Target, an N-acetylmuramoyl-L-alanine amidase from Pseudomonadota: MKNRKKTDTIVIHCSDSGAFQDIGAEEIRHWHTMENGWEDIGYHFVIRRDGSVELGREIEAIGAHAYGLNRYSIGICMVGGRGIDGKPQDNFSDKQYLSLAILIRGLNSKYPGIRSVIGHGDVRGCDKTCPNFSVTEFLAKEGISV

Starting binder: DNSYFELFIEIFEEVFKKLEKKNGNSPFSKEFKEFFKKFLKESKSSSLNSKKNFAKWFEILRKFLEKYLKRED

A model of the two together, with the target as the first chain:
């Protein structure tokens, strides 16, 4: 795997799974390598339902999570986002939001070139609602700026 | 490879800055400093692969912060 030459963006994703589905990096890595034929999981971090942060692709590696941004971004996947009715829903736990906030703060400090923290659905040309919550509103609530 | 160890240090420092700004030199800030000292001691004493230990360190920090948030309830 090749490394990024620059990190200027964090992209937030969801797994589009139910609130009761306890999946993590291992399950997602299996899907990405065995079903998609990728070299490794496309995300750099996975945040499980209980707030546990698991490692995905090597932190410096070019990801496979956001078309057009993989070479410049870190991908974080929040496990969840599918409601009981099978539709997009903000169903993430307080533990997941706490983990996301402190992870973003550390990444912004480690990579001072980061200028943007967005949802996958905020990427130009993307028709998805992923991560199924407002990243802008989350950042404002947490007092996170870039 | 120190990348994940370095990231955890950055996370810790940013969390500490936020807590100090909000609470100053409170008993909670002192408890947080003692947590950090323990973490540093343990990280030096192990044959660490920082990648394998990142999730554990992160979980300990998150649980510590959950205690703080409960106290503000």
């Amino acid at each position: 795997m090749k490394n990024r030459k620059k990190t200027d963006t964090i992209v937030i994703h969801c797994s589009d799974s139910g609130a009761f589905q306890d999946i993590g990096a291992e399950e997602i890595r299996h899907w990405h390598t065995m079903e998609n034929g990728w070299e490794d999981i496309g995300y750099h971090f996975v945040i499980r339902r209980d707030g546990s942060v698991e490692l995905g692709r090597e932190i410096e590696a070019i990801g496979a999570h956001a078309y057009g941004l993989n070479r410049y971004s870190i991908g974080i996947c929040m496990v969840g986002g599918r409601g009981i009715d099978g539709k997009p829903q903000d169903n993430f736990s307080d533990k997941q939001y706490l983990s996301l906030a402190i992870l973003i703060r550390g990444l912004n400090s480690k990579y001072p070139g980061i200028r943007s923290v967005i949802g996958h659905g905020d990427v130009r040309g993307c028709d998805k609602t992923c991560p199924n919550f407002s990243v802008t509103e989350f950042l404002a609530k947490e007092g996170i700026s870039v | 490879d120190n990348s994940y160890f370095e990231l955890f240090i950055e996370i810790f420092e940013e969390v500490f800055k936020k807590l100090e700004k909000k609470n100053g030199n409170s008993p909670f800030s002192k408890e947080f400093k003692e947590f950090f000292k323990k973490f540093l001691k343990e990280s030096k004493s192990s044959s660490l692969n920082s990648k394998k230990n990142f999730a554990k360190w992160f979980e300990i920090l998150r649980k510590f912060l959950e205690k703080y948030l409960k106290r503000e309830d």

The binder's helices 1 and 3 lie against a target helix spanning K95 to K110 and neighboring strands bearing F45, V53 and L55. Charged residues border this largely hydrophobic site. All structures and outcomes here come from computation, not experiment. Each round mutates the baseline, the best design so far.

## Round 1

Problem: If I introduce E10S in helix 1, does predicted binding go down?

Solution: No, it holds steady. The glutamate lies against target G106, S109 and K110 and hydrogen-bonds to S109. Serine touches only G106, so the longer reach seems dispensable. The baseline stays.

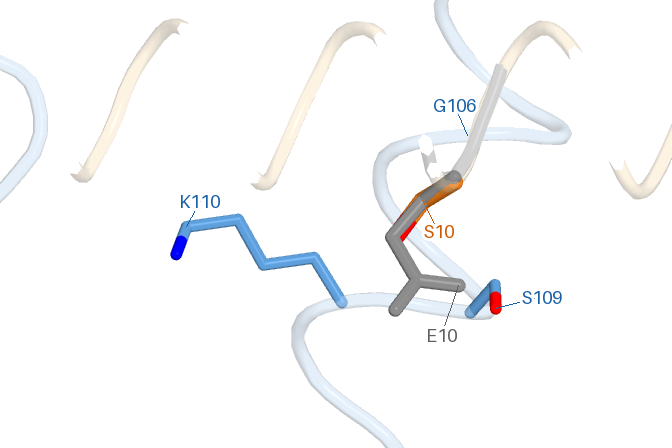
E10S beside target G106, S109 and K110, with the old side chain gray, the new one orange and the target's residues blue. These views use one predicted model apiece and draw its polar contacts as dashes; the text counts only contacts that most of the models share.

## Round 2

Problem: Were the binder to carry R62W in helix 3, how would it fare against the baseline?

Solution: Likely far worse. Arginine hydrogen-bonds to the backbone of target D50 and G51. Tryptophan bonds to target K95 and S99 instead, while binder F58, L65 and E66 each lose packing. The rigid ring probably cannot match arginine's reach and unsettles its neighbors.

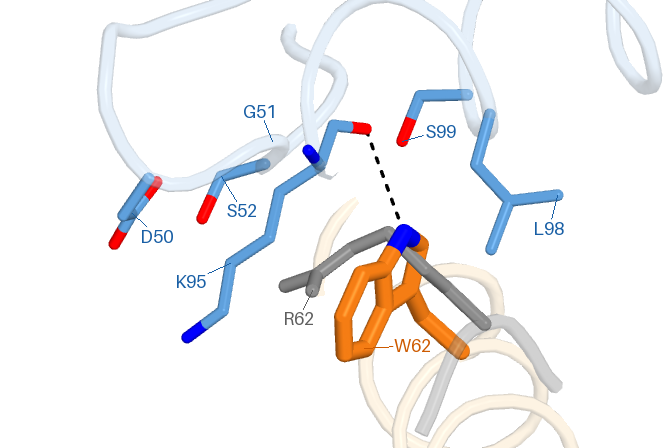
R62W with target D50, G51, K95, L98 and S99.

## Round 3

Problem: If you tried E6M in helix 1, what would you anticipate?

Solution: Essentially no change in predicted binding. Uncharged methionine gives up the salt bridge to target K110 and finds no lasting contact. That bridge may be worth little, or new contacts from binder E14 and K18 may offset its loss.

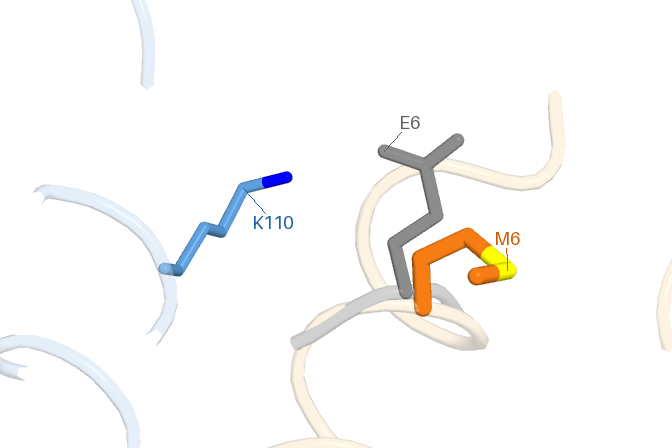
E6M next to target K110.

## Round 4

Problem: Does L7N in helix 1 lower predicted binding?

Solution: Yes, it drops sharply. Leucine nestles among target F45, G106, L107 and K110, whereas asparagine reaches only K110. Binder Y4 also loses its hydrogen bond, and E6 its salt bridge. A polar amide probably suits this greasy hollow poorly.

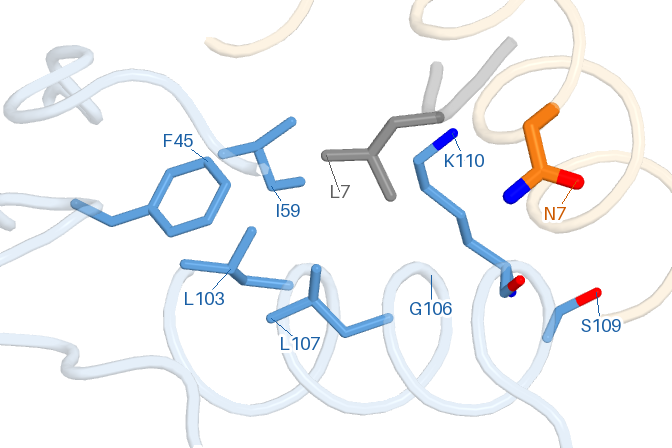
L7N among target F45, G106, L107 and K110.

## Round 5

Problem: How would a binder with Y4N, early in helix 1, compare with the baseline?

Solution: Likely worse. Tyrosine covers target F45, L55 and I59 and hydrogen-bonds to the I59 backbone. Asparagine keeps only the L55 contact, apparently too small to supply both a broad surface and a distant hydrogen bond.

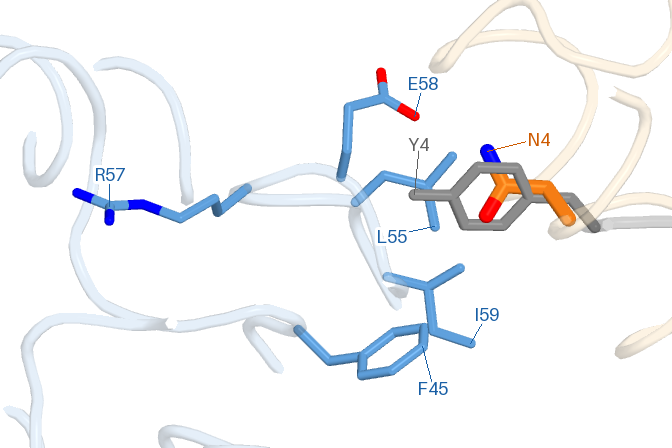
Y4N with target F45, L55 and I59.

## Round 6

Problem: What would you expect from K18D in helix 1?

Solution: Much the same predicted binding. Lysine pairs with target E142 but sits near the like-charged target R105. Aspartate engages neither, so losing an attraction and a repulsion may roughly cancel.

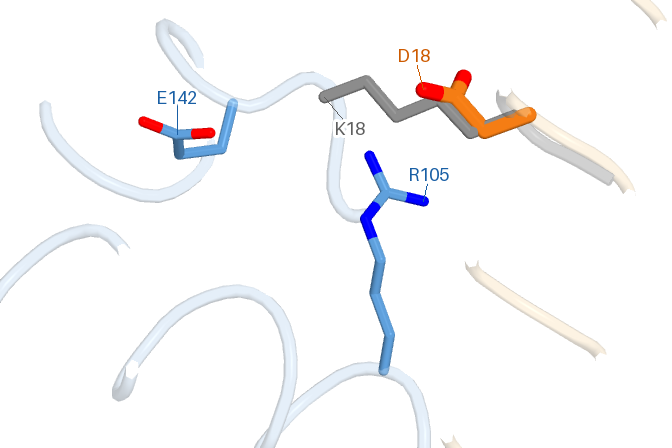
K18D near target R105 and E142.

## Round 7

Problem: If I make V15L in helix 1, does predicted binding fall?

Solution: No, it stays level. Valine rests on target I102, which the larger leucine only grazes. Nearby contacts are both gained and lost, and extra hydrophobic bulk seems to add nothing here.

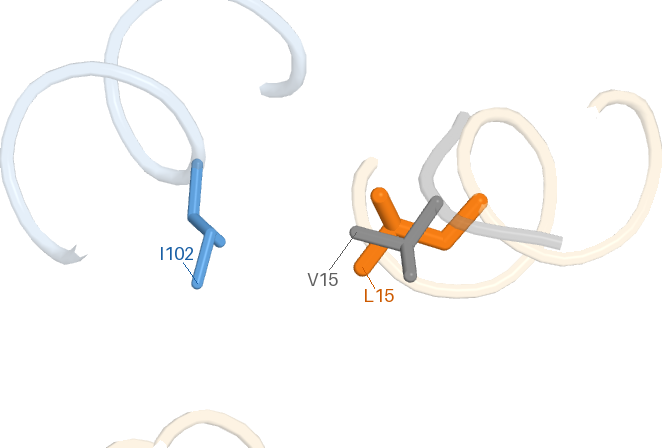
V15L beside target I102.

## Round 8

Problem: Were the binder to carry Y4L, R62V and L65M together, how would it fare?

Solution: Likely far worse than the baseline. Leucine at 4 loses target F45 and I59, keeping L55. Valine at 62 touches target L98 and S99 but cannot make arginine's hydrogen bonds. Methionine at 65, in helix 3, keeps target I102 but loses L98. The lost backbone bonds are plausible causes, though no single mutation can be blamed.

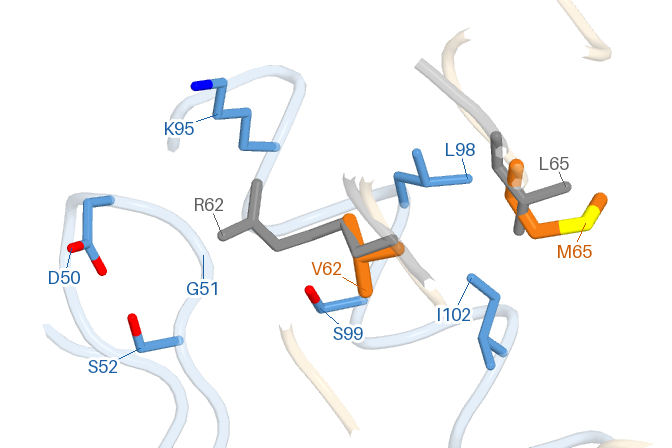
R62V and L65M with target D50, G51, L98, S99 and I102.

## Round 9

Problem: If you tried V15E, what outcome would you anticipate?

Solution: A predicted improvement. Glutamate still leans on target I102, as valine does, and adds a salt bridge to target R105. Its carbon stem and charged tip seem well matched to this border between hydrophobic and basic surface, even though binder I11 loses some packing. V15E joins the baseline.

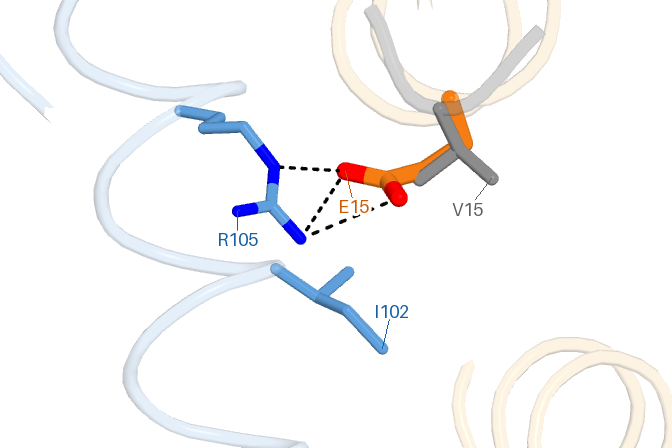
V15E with target I102 and R105.

## Round 10

Problem: Do E10S, S47N and L65V together reduce predicted binding?

Solution: No, it holds. Serine at 10 trades target S109 and K110 for G106. Loop position 47 makes no lasting contact either way. Valine at 65 keeps target I102 and also reaches L98, so a smaller hydrophobic residue appears adequate. None of these is kept.

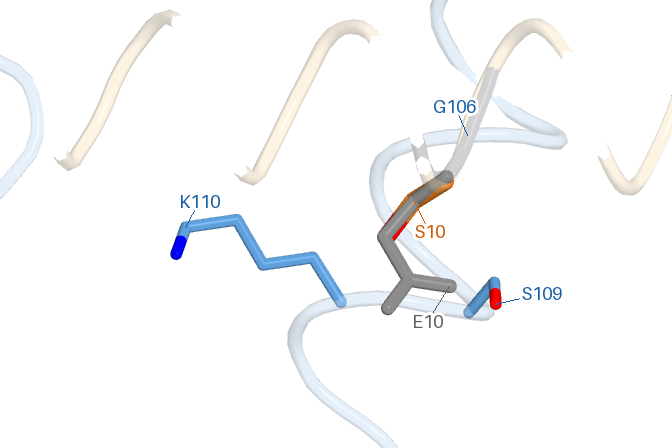
E10S against target G106, S109 and K110.

## Round 11

Problem: How would the binder fare with E6D?

Solution: Likely on par with the baseline. The shorter aspartate only brushes target K110, and the salt bridge goes. As with methionine, the result suggests that this ion pair contributes little.

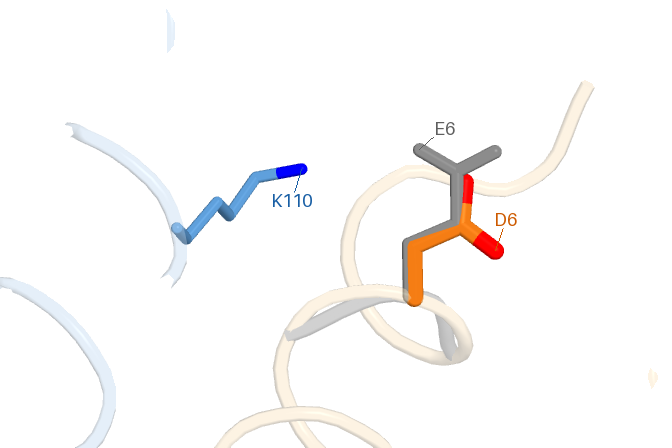
E6D alongside target K110.

## Round 12

Problem: What would you anticipate from E15D?

Solution: A predicted decline. Aspartate keeps the charge but loses both the packing on target I102 and the salt bridge to R105, which it now scarcely reaches. The binder shifts, and its Y4 lets go of target I59. Charge apparently needs glutamate's length to be useful here.

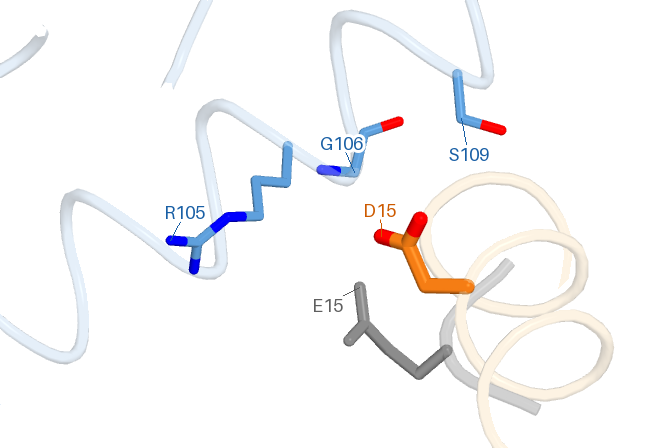
E15D with target R105, G106 and S109, the old binder laid onto the new pose.

## Round 13

Problem: If I introduce Y4Q, K18Y and E59Q, does predicted binding go down?

Solution: Yes, it drops. Glutamine at 4 keeps target L55 but loses the packing and hydrogen bond at I59. Tyrosine at 18 leaves target R105, and binder position 59, in helix 3, loses a faint contact with target S52. Round 5 makes Y4Q the leading suspect, although it is not tested alone.

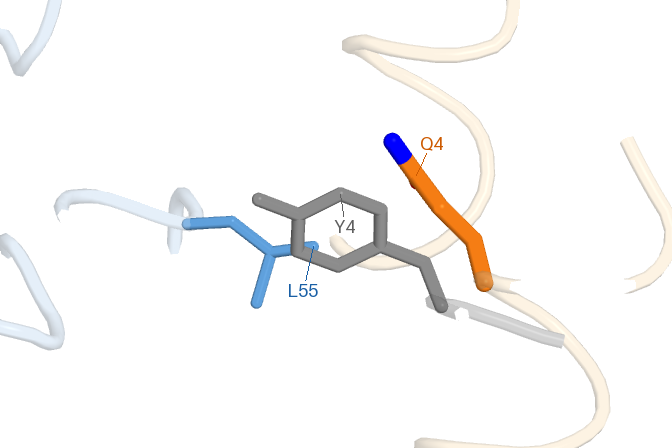
Y4Q near target L55, the old binder laid onto the new pose.

## Round 14

Problem: Were the binder to carry E10S, A55L and L61V, how would it compare?

Solution: Likely better than the baseline. In helix 3, binder A55 only skims target V53, while leucine packs against target V53 and L55. Valine at 61 gives up a marginal contact with target I102. Serine at 10 loses the hydrogen bond to target S109 but lies against G106, S109 and K110. Better coverage of the hydrophobic strand is a plausible reason, but the credit cannot be divided. All three join the baseline.

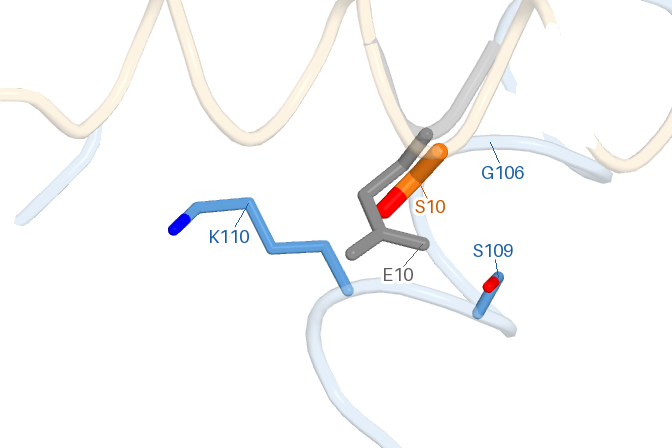
E10S with target G106, S109 and K110.

## Round 15

Problem: If you tried E6D, K44S and E66D, what would you expect?

Solution: Essentially no predicted change. Aspartate at 6 again loses the bridge to target K110. Position 44, in helix 2, has no stable target contact before or after. Aspartate at 66, in helix 3, keeps target L98 but loses K95, suggesting that these outer contacts are forgiving.

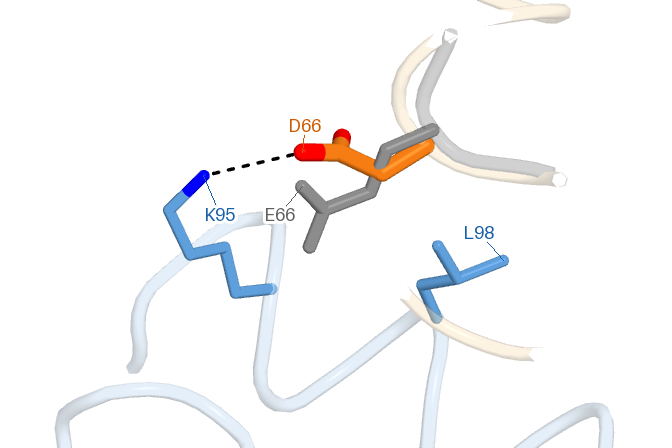
E66D beside target K95 and L98.

## Round 16

Problem: Does the binder mutation L55V weaken predicted binding?

Solution: No, it holds steady. Valine loses target V53 but stays on target L55, while binder F54 regains target F45. Either branched hydrophobic residue seems to serve, and the baseline keeps leucine.

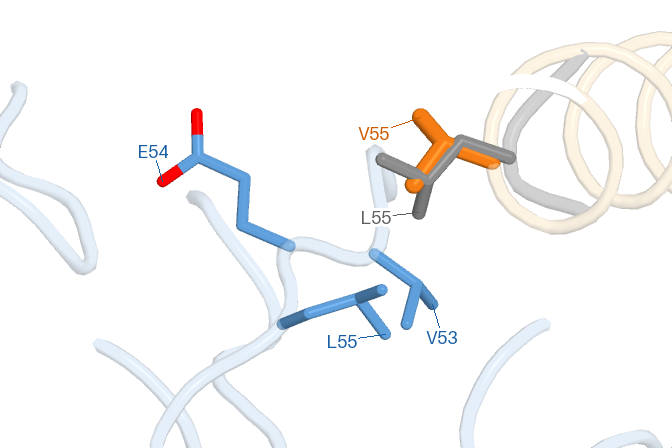
Binder L55V against target V53, E54 and L55.

## Round 17

Problem: How would a binder carrying Y4S, L7V and E15K fare?

Solution: Likely far worse, and the model cannot place it reliably, so its contacts are unknown. Serine removes the ring that meets target L55 and I59, valine shortens the side chain facing target F45 and L107, and lysine replaces the partner of target R105 with a like charge. Any or all could contribute.

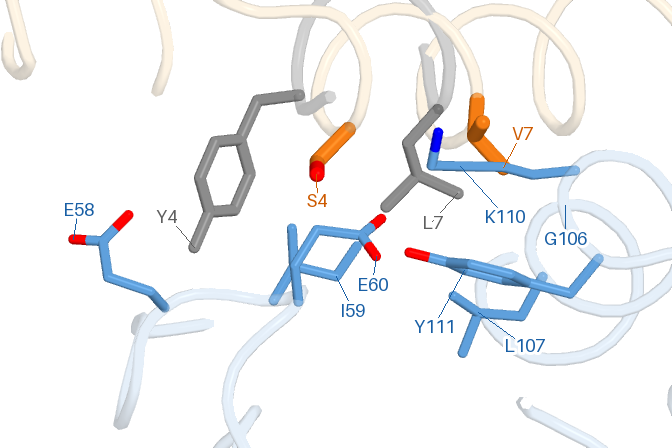
L7V and Y4S near target I59, G106, L107 and K110, the variant laid onto the earlier design's pose.

## Round 18

Problem: What outcome would you anticipate for K18V?

Solution: Essentially no change in predicted binding. Valine touches target R105 as lysine does, but without the like charge. Removing that repulsion brings no evident gain, so position 18 seems to matter little. The baseline stays.

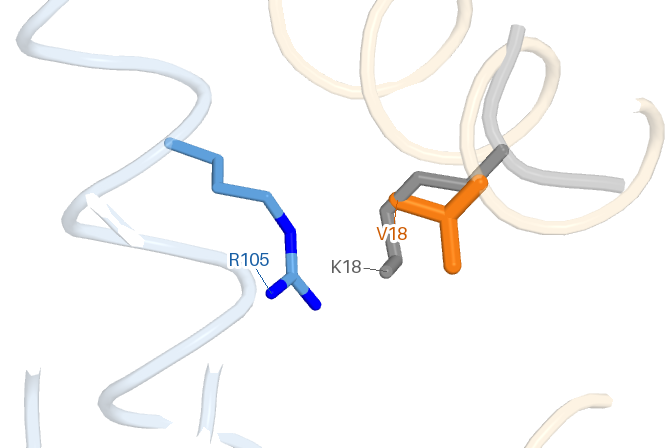
K18V next to target R105.

## The resulting design

The best design comes from round 14 and carries E10S, V15E, A55L and L61V. It has a confidently modelled interface and is predicted to bind better than the start.

Final binder: DNSYFELFISIFEEEFKKLEKKNGNSPFSKEFKEFFKKFLKESKSSSLNSKKNFLKWFEIVRKFLEKYLKRED

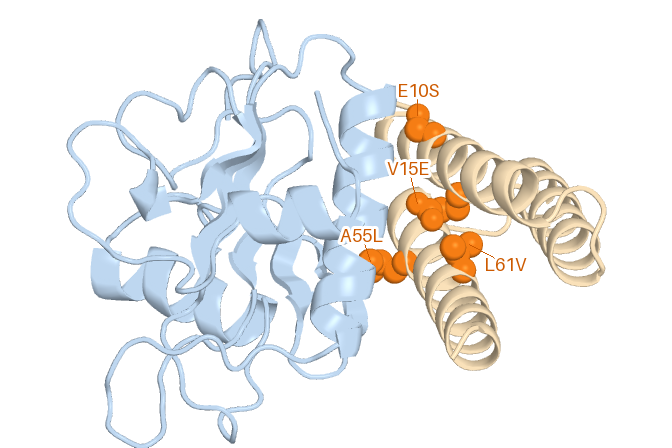
The whole final complex, with the target pale blue, the binder pale orange and the side chains that differ from the start as orange spheres.

## What this target wants

On helix 1, the predictions favor tyrosine at 4 to cover target L55 and bond to the I59 backbone, and leucine at 7 to sit between target F45 and L107. At 15 they favor glutamate, long enough to rest on target I102 while pairing with R105.

On helix 3, they favor arginine at 62, reaching the backbone of target G51. Leucine or valine serves at 55, and 65 appears to accept either too. Binder F58 packs centrally on target V53, S99, I102 and L103, though no round tests it. Binder positions 6, 10 and 18 tolerate the replacements tried.

The predictions argue against smaller residues at 4, a polar amide at 7, aspartate at 15 and tryptophan at 62. Lysine at 15 and valine at 62 are also suspect, though each appears only alongside other mutations.